Target, the DksA C4-type domain-containing protein from Streptomyces: MLRFARRIAVQQVQQIDRWIAAEEQREADRAAGEAQRAAAEPQWSIGLTQDGRPEEVHAPDCTMAGQRQQRTATLDQAREALVQGVAACGFCRPDTELGLL
Starting nanobody and first template, numbered sequentially along the chain: QVQLQESGGGLVQAGGSLRLSCAASGSTSSINYMGWYRQAPGKLRELVAAINSYGNTMYADSVKGRFTISRDNAKNTVYLQMNSLKAEDTAVYYCNAGSRRGGRTEDYWGQGTQVTVSS

Predicted starting complex, target first:
Amino acid sequence: MLRFARRIAVQQVQQIDRWIAAEEQREADRAAGEAQRAAAEPQWSIGLTQDGRPEEVHAPDCTMAGQRQQRTATLDQAREALVQGVAACGFCRPDTELGLL
Amino acid sequence: QVQLQESGGGLVQAGGSLRLSCAASGSTSSINYMGWYRQAPGKLRELVAAINSYGNTMYADSVKGRFTISRDNAKNTVYLQMNSLKAEDTAVYYCNAGSRRGGRTEDYWGQGTQVTVSS
Repeated sequence: MLRFARRIAVQQVQQIDRWIAAEEQREADRAAGEAQRAAAEPQWSIGLTQDGRPEEVHAPDCTMAGQRQQRTATLDQAREALVQGVAACGFCRPDTELGLL
Repeated sequence: QVQLQESGGGLVQAGGSLRLSCAASGSTSSINYMGWYRQAPGKLRELVAAINSYGNTMYADSVKGRFTISRDNAKNTVYLQMNSLKAEDTAVYYCNAGSRRGGRTEDYWGQGTQVTVSS
């Protein structure tokens, strides 16, 4: 009786361990997928005055954005800047892309 | 309203230089870009060069290294320095300026200036 009961208890622990490992793997896979999607999001940009104030919004990959006097922006930050009256680039037209026109 | 006046076009030999000017007058405070387009007979109008309100520039591939756009903010004037001109640069050159703010767009065009490059 005791040797049989011990064998059953070990089998139950092993099954629980397999279930825990499977759950941990599913969580790791979900987190990796979320990180991949976040890293792939396109970056908008906001050109700045010499005083560091927003001057012009650009869509991702706009050549008019340049390399200096700018900061990266999320889509929501770009949209908010346009709503607040920051100019839209005449060439990449972020206002049109975001449906503000 | 904004009025744009081009100047500096003309006839030049291949390899020569010209400088185009575009002066903006009127209600210019809202303008956030200025630039040059060109149209040759039988072709679509194409962007040549543009400059935005904080000085960044864009060029067509066909003119990079030969043309330089610049702006005098005090005069609301944009310039196009055209060097090493080729017969394929022959076109009417149009000044363009505009504004895109707060869901409003304004777009202004000059009447054009002819540039002719003789071989």

Every gain, loss or null result described here is a computed estimate, and so are the structures; none has been measured.

## Y33K

Problem: Tyr33 lies in CDR1 of the nanobody. What happens to predicted binding when the substitution Y33K replaces its aromatic ring with a long, positively charged chain?

Solution: Predicted binding is greatly reduced, and the template stays. Tyr33 rests against the target's Gly90 and Phe91. With Lys33 the model finds no placement it trusts, so no new contacts can be read. A likely reason is that a charged chain is a poor partner for aromatic Phe91.

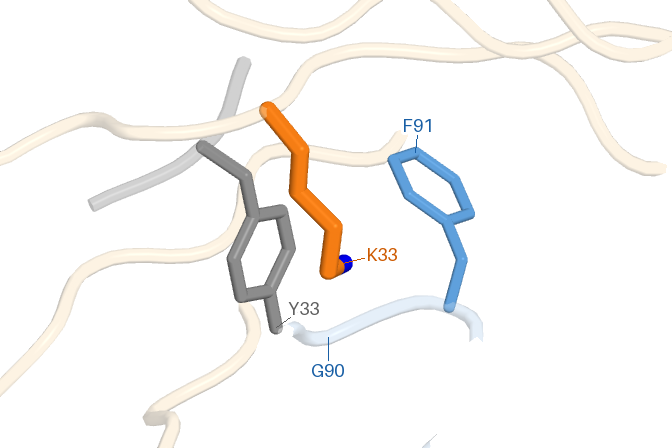
Close-up of Y33K, with the old side chain in gray, the new one in orange and the target's Gly90 and Phe91 in blue. These views use one predicted model apiece and draw its polar contacts as dashes; only those that persist from model to model count as bonds in the text.

## M58R

Problem: Met58 sits in CDR2. The substitution M58R exchanges a flexible nonpolar side chain for a longer, charged one. Does the interface accept it?

Solution: This mutant comes out far behind the template in the prediction and is dropped. Met58 touches the target's Thr63, Met64 and Phe91, a largely nonpolar group. Arg58 leaves the model without a reliable pose, perhaps because its charge is badly matched to those neighbors.

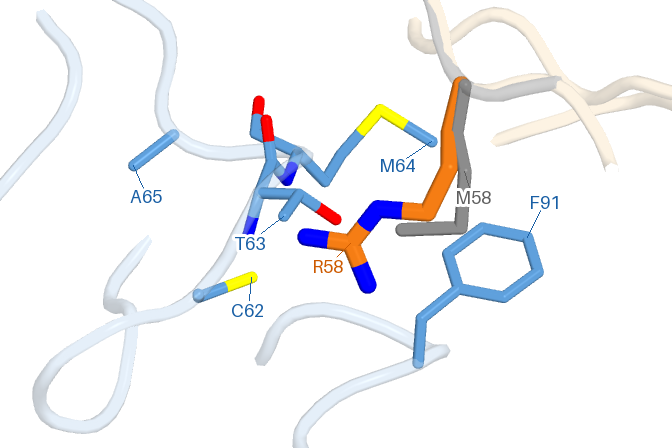
Close-up of M58R, laid onto the template's pose, with the target's Cys62, Thr63, Met64, Ala65 and Phe91.

## R100N

Problem: Arg100 is in CDR3. The substitution R100N makes the side chain shorter and removes its charge. How does the mutant fare?

Solution: It is predicted to bind much more weakly, so the template is kept. Arg100 forms a salt bridge with the target's Asp95, hydrogen-bonds to Thr96, and lies against Ala88 and Arg93, whose like charge is close by. Its backbone also bonds to the backbone of Ala88. No dependable arrangement emerges for Asn100. Being neutral, it cannot form the salt bridge, which probably contributes to the loss.

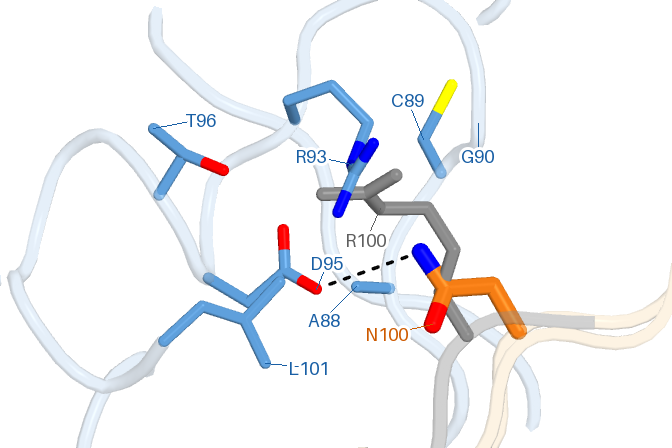
Close-up of R100N, with the target's Ala88, Cys89, Gly90, Arg93, Asp95, Thr96 and Leu101.

## Y54P

Problem: Tyr54 belongs to CDR2. Can the compact ring of proline, introduced by the substitution Y54P, stand in for the large tyrosine?

Solution: The modelled interaction gets much weaker, and the template does not change. Tyr54 lies against the target's Gly47 and Glu56 and hydrogen-bonds to His58. The model cannot settle on a pose with Pro54. The smaller side chain offers less surface to the target, a plausible part of the cause.

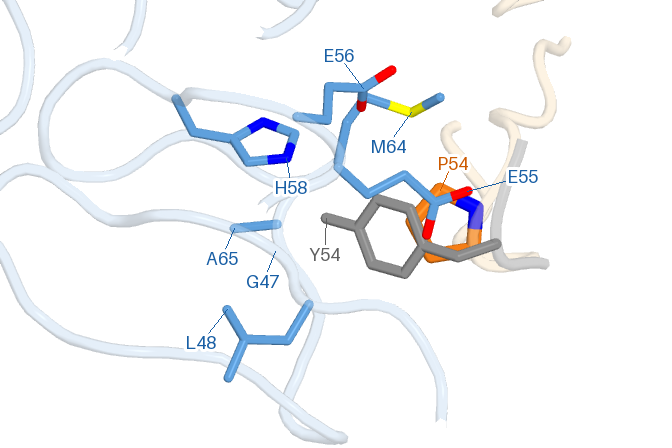
Close-up of Y54P, with the target's Gly47, Leu48, Glu55, Glu56, His58, Met64 and Ala65.

## Y33F

Problem: Back at CDR1, the substitution Y33F keeps the aromatic ring of Tyr33 and removes only its hydroxyl. Does that hydroxyl matter?

Solution: Predicted binding is essentially unchanged, and the template is retained. Phe33 still sits against the target's Gly90 and Phe91, just as Tyr33 does. Elsewhere, Ser53 now touches Glu55 and Arg101 hydrogen-bonds to the backbone of Gly85, with no clear benefit. The ring appears to matter more here than the hydroxyl.

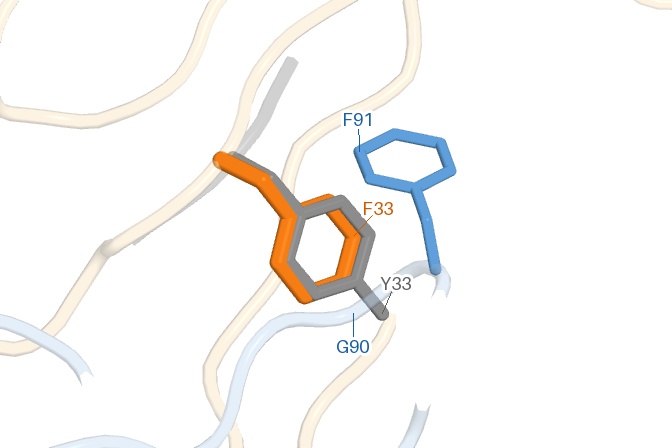
Close-up of Y33F, with the target's Gly90 and Phe91.

## R100K

Problem: In CDR3, the substitution R100K preserves the positive charge of Arg100 but changes the group that carries it. Is charge alone enough?

Solution: Apparently not: the mutant falls far behind in the prediction, and the template stands. Arg100 has its salt bridge to the target's Asp95, its hydrogen bond to Thr96 and its contacts with Ala88 and Arg93. Lys100 yields no trustworthy pose to compare. Lysine has fewer hydrogen-bonding groups than arginine, which may be why it is a poor substitute.

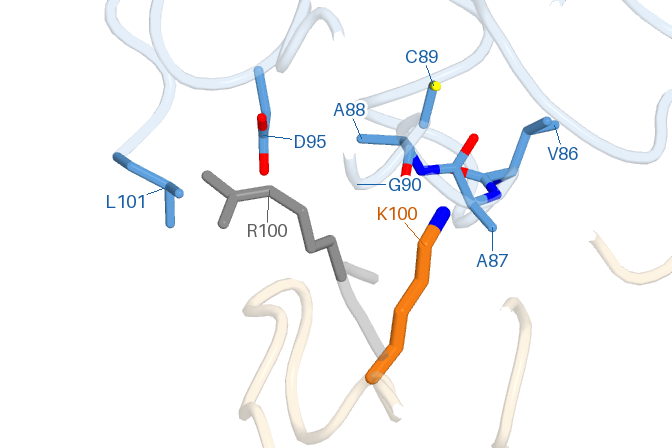
Close-up of R100K, laid onto the template's pose, with the target's Val86, Ala87, Ala88, Cys89, Gly90, Asp95 and Leu101.

## R100M

Problem: The substitution R100M gives the same CDR3 position a long side chain with no charge at all. Can length and nonpolar surface make up for that?

Solution: Not fully. Predicted binding is reduced, though less drastically than with Asn100 or Lys100, and the template remains. Met100 keeps the backbone bond to the target's Ala88 and the contacts with Ala88 and Arg93, and adds Gly90. It loses the salt bridge to Asp95 and the hydrogen bond to Thr96. Asn32 also lets go of Ala87 and the backbone of Ala88, and Tyr33 of Gly90. The missing polar bonds probably account for part of the drop.

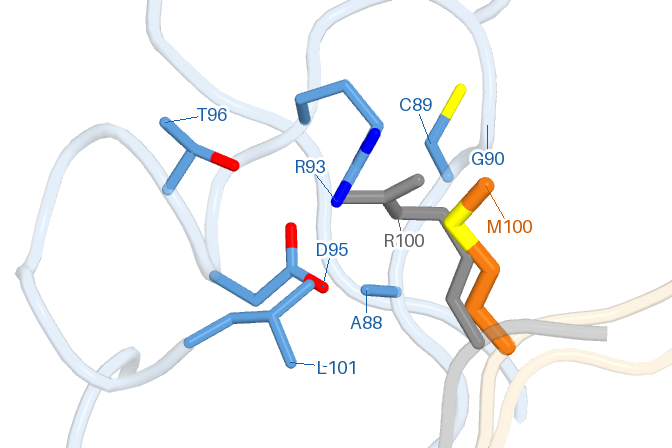
Close-up of R100M, with the target's Ala88, Cys89, Gly90, Arg93, Asp95, Thr96 and Leu101.

## R100Q

Problem: Glutamine is polar, neutral and longer than asparagine. Does the substitution R100Q suit this CDR3 site?

Solution: The mutant is predicted to bind far more weakly, leaving the template in place. Arg100's bonds to the target's Asp95 and Thr96 have no visible replacement, since the pose with Gln100 is too uncertain to interpret. As with Asn100, a neutral side chain cannot restore the salt bridge.

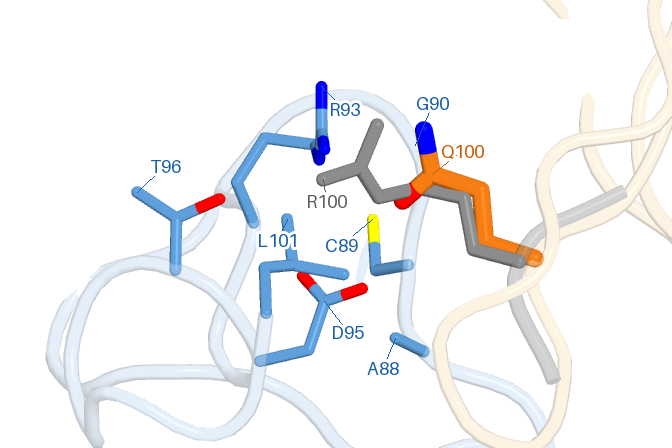
Close-up of R100Q, with the target's Ala88, Cys89, Gly90, Arg93, Asp95, Thr96 and Leu101.

## T57L

Problem: Thr57 is a small polar residue in CDR2. What does the larger, nonpolar leucine of the substitution T57L do?

Solution: It brings a large drop in predicted binding, and the template holds. Thr57 makes only marginal contact with the target's Thr63 and Met64, and the model gives no secure pose for Leu57. So slight a contact does not explain so big a loss, and the cause stays open.

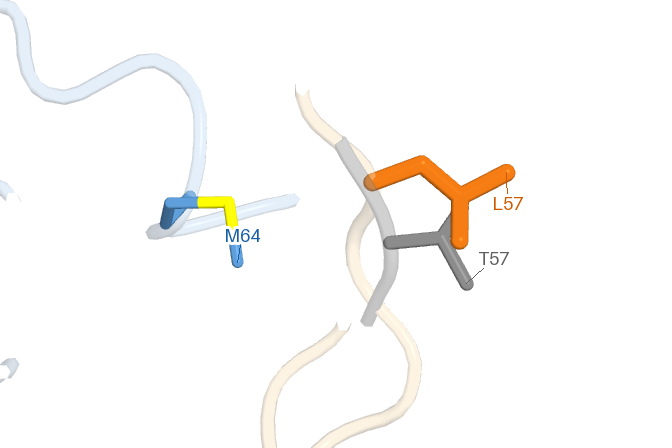
Close-up of T57L, with the target's Met64.

## Y54T

Problem: At CDR2 position 54, the substitution Y54T retains a hydroxyl but discards the aromatic ring. Is the hydroxyl sufficient?

Solution: Predicted binding is strongly reduced, and the template carries on. Tyr54 combines contact with the target's Gly47 and Glu56 and a hydrogen bond to His58. Thr54 gives no pose worth reading. Much of the side chain's surface is gone, which probably hurts.

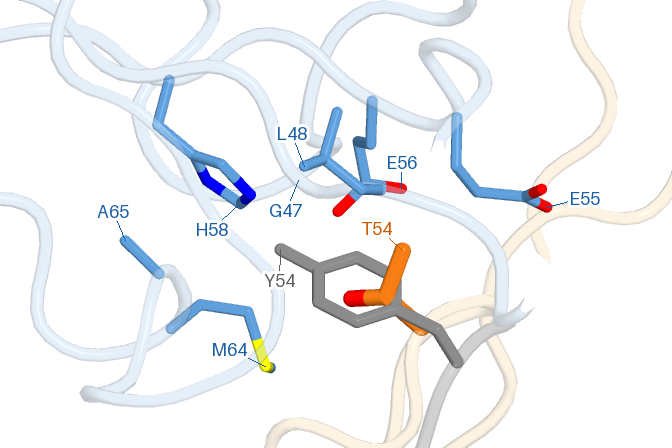
Close-up of Y54T, laid onto the template's pose, with the target's Gly47, Leu48, Glu55, Glu56, His58, Met64 and Ala65.

## Y54N

Problem: The substitution Y54N places a compact, polar amide at the same CDR2 position. Does it serve better than a hydroxyl?

Solution: The mutant again trails the template by a wide margin in the prediction and is not adopted. Tyr54's contacts with the target's Gly47, Glu56 and His58 cannot be matched to new ones, because the model is unsure where Asn54 goes. Asparagine offers little nonpolar surface, a possible reason for the result.

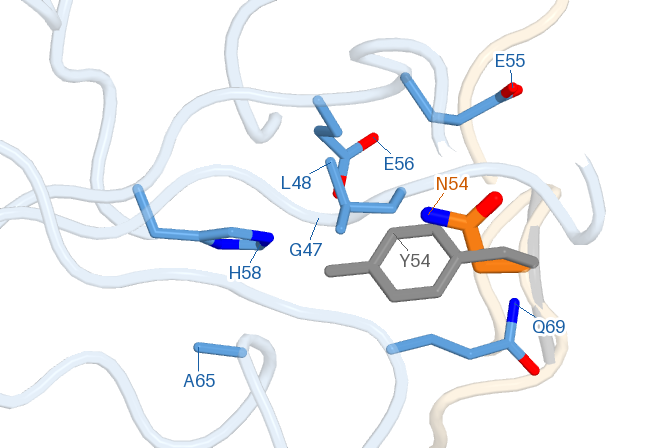
Close-up of Y54N, laid onto the template's pose, with the target's Gly47, Leu48, Glu55, Glu56, His58, Ala65 and Gln69.

## G103Q

Problem: Gly103, in CDR3, has no side chain. Does the substitution G103Q help by supplying a polar one?

Solution: The modelled interaction gets weaker, so the template is unchanged. Gly103 only grazes the target's Leu100 and Leu101, and Gln103 finds no stable partner. Arg100 gains contact with Gly90, but Asn32 loses Ala87 and the backbone of Ala88, and Asn52 loses its hydrogen bond to Glu56. The added bulk may disturb the loop, at the expense of contacts elsewhere.

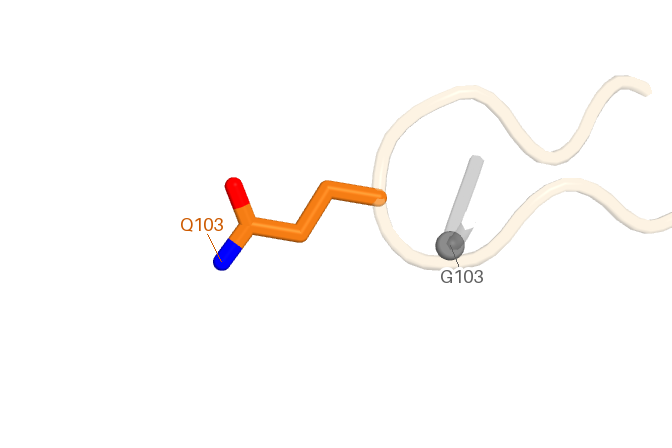
Close-up of G103Q, with the old binder laid onto the new pose and no target residue close enough to be drawn.

## R101T

Problem: Arg101 neighbors Arg100 in CDR3. What follows when the substitution R101T makes it short and neutral?

Solution: The mutant is predicted to bind much more weakly, and the template persists. Arg101 lies against the target's Ala87, and Thr101 has no confidently modelled contacts. The shorter chain may reach Ala87 less well, but one lost contact hardly accounts for a fall of this size.

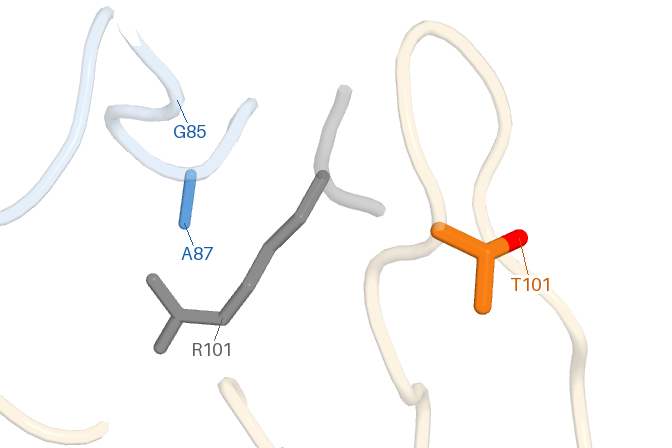
Close-up of R101T, laid onto the template's pose, with the target's Gly85 and Ala87.

## S53P

Problem: Ser53 is a small, polar CDR2 residue. How does the rigid, nonpolar proline of the substitution S53P perform?

Solution: It comes out behind in the prediction, and the template stays. Ser53 hydrogen-bonds to the target's Glu55, whereas Pro53 makes only faint contact with Glu55 and Glu56. Proline's side chain cannot hydrogen-bond, which fits the loss. Nearby bonds disappear too: Asn52 to Glu56, Tyr54 to His58, and Asn56 to the backbone of Ala65.

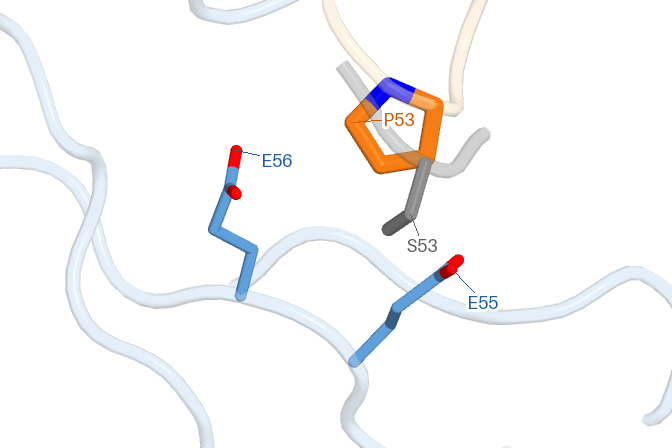
Close-up of S53P, with the target's Glu55 and Glu56.

## Y54L

Problem: The substitution Y54L gives CDR2 position 54 a branched, nonpolar side chain with neither ring nor hydroxyl. Where does it rank?

Solution: Predicted binding is improved, and this mutant becomes the new template. Leu54 still touches the target's Gly47, but exchanges Glu56 for Glu55 and gives up the hydrogen bond to His58. Asn52 now rests against Glu56, while Asn56 loses its bond to the backbone of Ala65. These exchanges do not clearly explain the gain; they do suggest that the bond to His58 is dispensable.

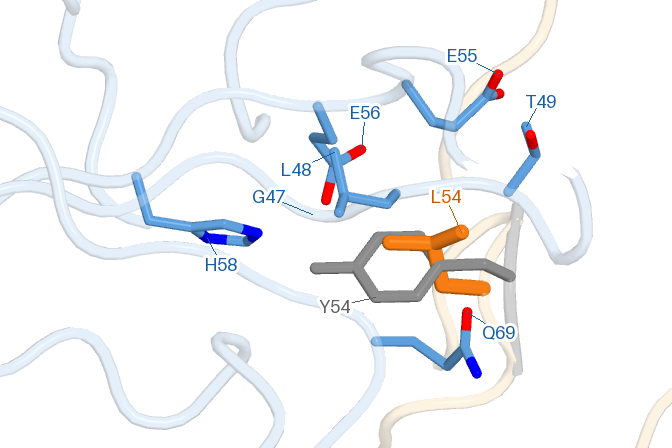
Close-up of Y54L, with the target's Gly47, Leu48, Thr49, Glu55, Glu56, His58 and Gln69.

## A50M

Problem: The template now carries Leu54. Ala50, also in CDR2, has a very small side chain. What does the longer one of the substitution A50M do?

Solution: The mutant is predicted to bind more tightly and takes over as the template. Ala50 touches only the target's Phe91, while Met50 reaches Met64, Gly90 and Phe91. Tyr33 gives up Phe91, and Asn52 its hydrogen bond to the backbone of Met64. Greater nonpolar contact probably outweighs these losses.

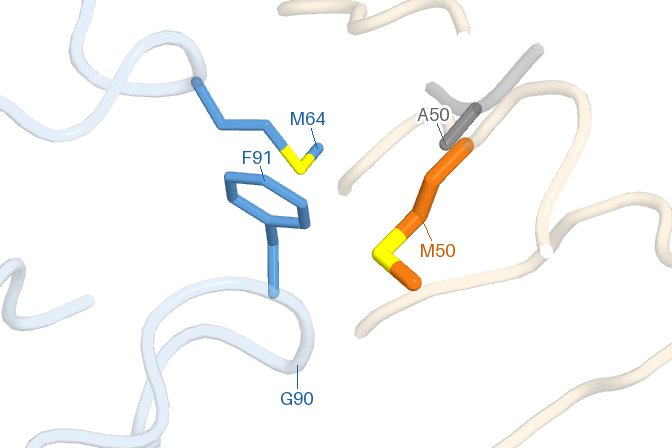
Close-up of A50M, with the target's Met64, Gly90 and Phe91.

## M50Q

Problem: Glutamine is about as long as methionine, but polar. Can the substitution M50Q do the same job in CDR2?

Solution: Predicted binding is reduced, and the template keeps Met50. Gln50 still lies against the target's Met64 and hydrogen-bonds to the backbone of Phe91, but no longer packs against Gly90 or Phe91. Asn52 regains its bond to the backbone of Met64. Two added hydrogen bonds do not make up the difference, which suggests that nonpolar character counts here.

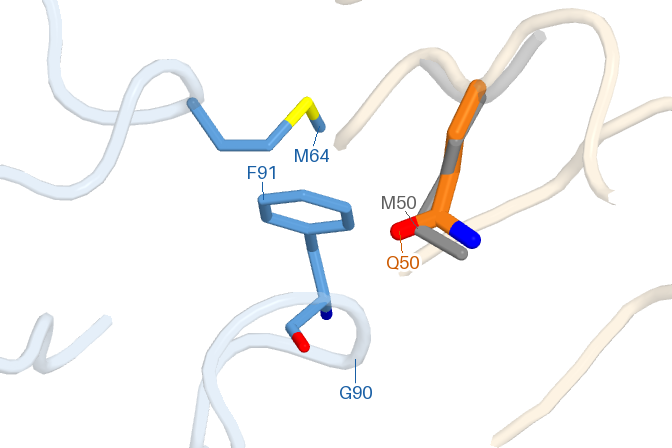
Close-up of M50Q, with the target's Met64, Gly90 and Phe91.

## R104Y

Problem: Arg104 sits in CDR3. Does the aromatic ring brought by the substitution R104Y change anything?

Solution: The prediction stays about level, and the template is kept. Both Arg104 and Tyr104 only skim the target's Leu101. Leu54 picks up a contact with Leu48, without a clear effect. A side chain that touches so little probably has little influence.

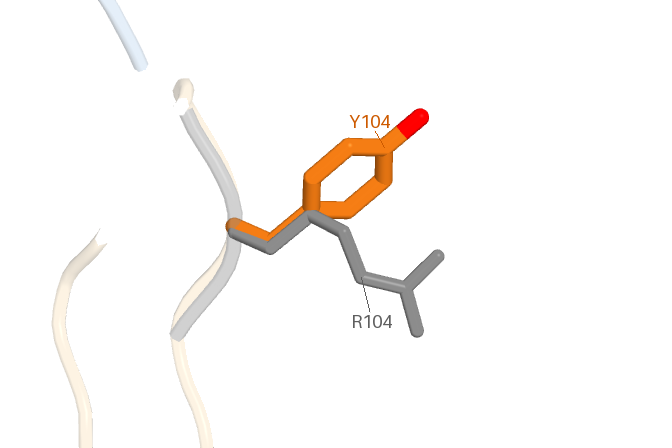
Close-up of R104Y, with no target residue close enough to be drawn.

## R104Q

Problem: The substitution R104Q removes the charge at that CDR3 position while keeping a polar side chain. Is the charge needed?

Solution: Seemingly not, as predicted binding is again roughly the same and the template is retained. Gln104 has the same marginal contact with the target's Leu101 as Arg104.

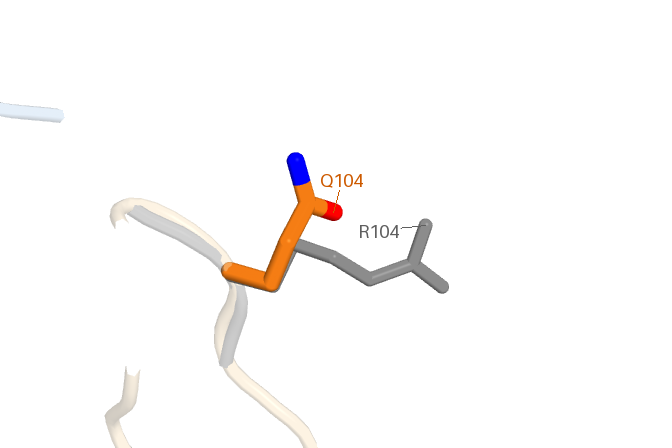
Close-up of R104Q, with no target residue close enough to be drawn.

## The best design

The overall best is the template carrying Y54L and A50M, predicted to bind far better than the starting nanobody: QVQLQESGGGLVQAGGSLRLSCAASGSTSSINYMGWYRQAPGKLRELVAMINSLGNTMYADSVKGRFTISRDNAKNTVYLQMNSLKAEDTAVYYCNAGSRRGGRTEDYWGQGTQVTVSS

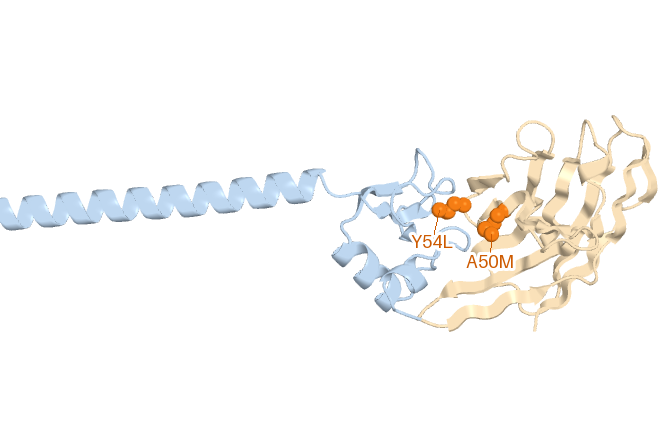
The whole final complex, with the target in pale blue, the binder in pale orange and the side chains that differ from the start as orange spheres.

## What this target wants from a binder

The predictions favor nonpolar side chains facing the target's Met64, Gly90 and Phe91. Position 50 does best with methionine, ahead of both alanine and glutamine. Position 33 accepts tyrosine or phenylalanine but not lysine, and position 58 favors methionine over arginine.

Position 100 calls for arginine, which pairs with the target's Asp95 and Thr96. Lysine, asparagine and glutamine all do far worse, and methionine also falls short, so neither charge nor length alone suffices. Arginine is also the safer choice at position 101, where threonine is the only alternative tried; in the final model it forms a salt bridge with the target's Glu55.

At position 54, leucine beats tyrosine, while proline, threonine and asparagine fail badly in the prediction. Serine at 53 suits the target's Glu55 better than proline. Positions 57 and 103 touch little, yet T57L and G103Q both lower the prediction, so weak contact is no license to change a residue. Position 104 looks tolerant of the changes tried.

The predictions therefore advise against placing charge beside Phe91, giving up arginine at position 100, or trading nonpolar contact at position 50 for hydrogen bonds.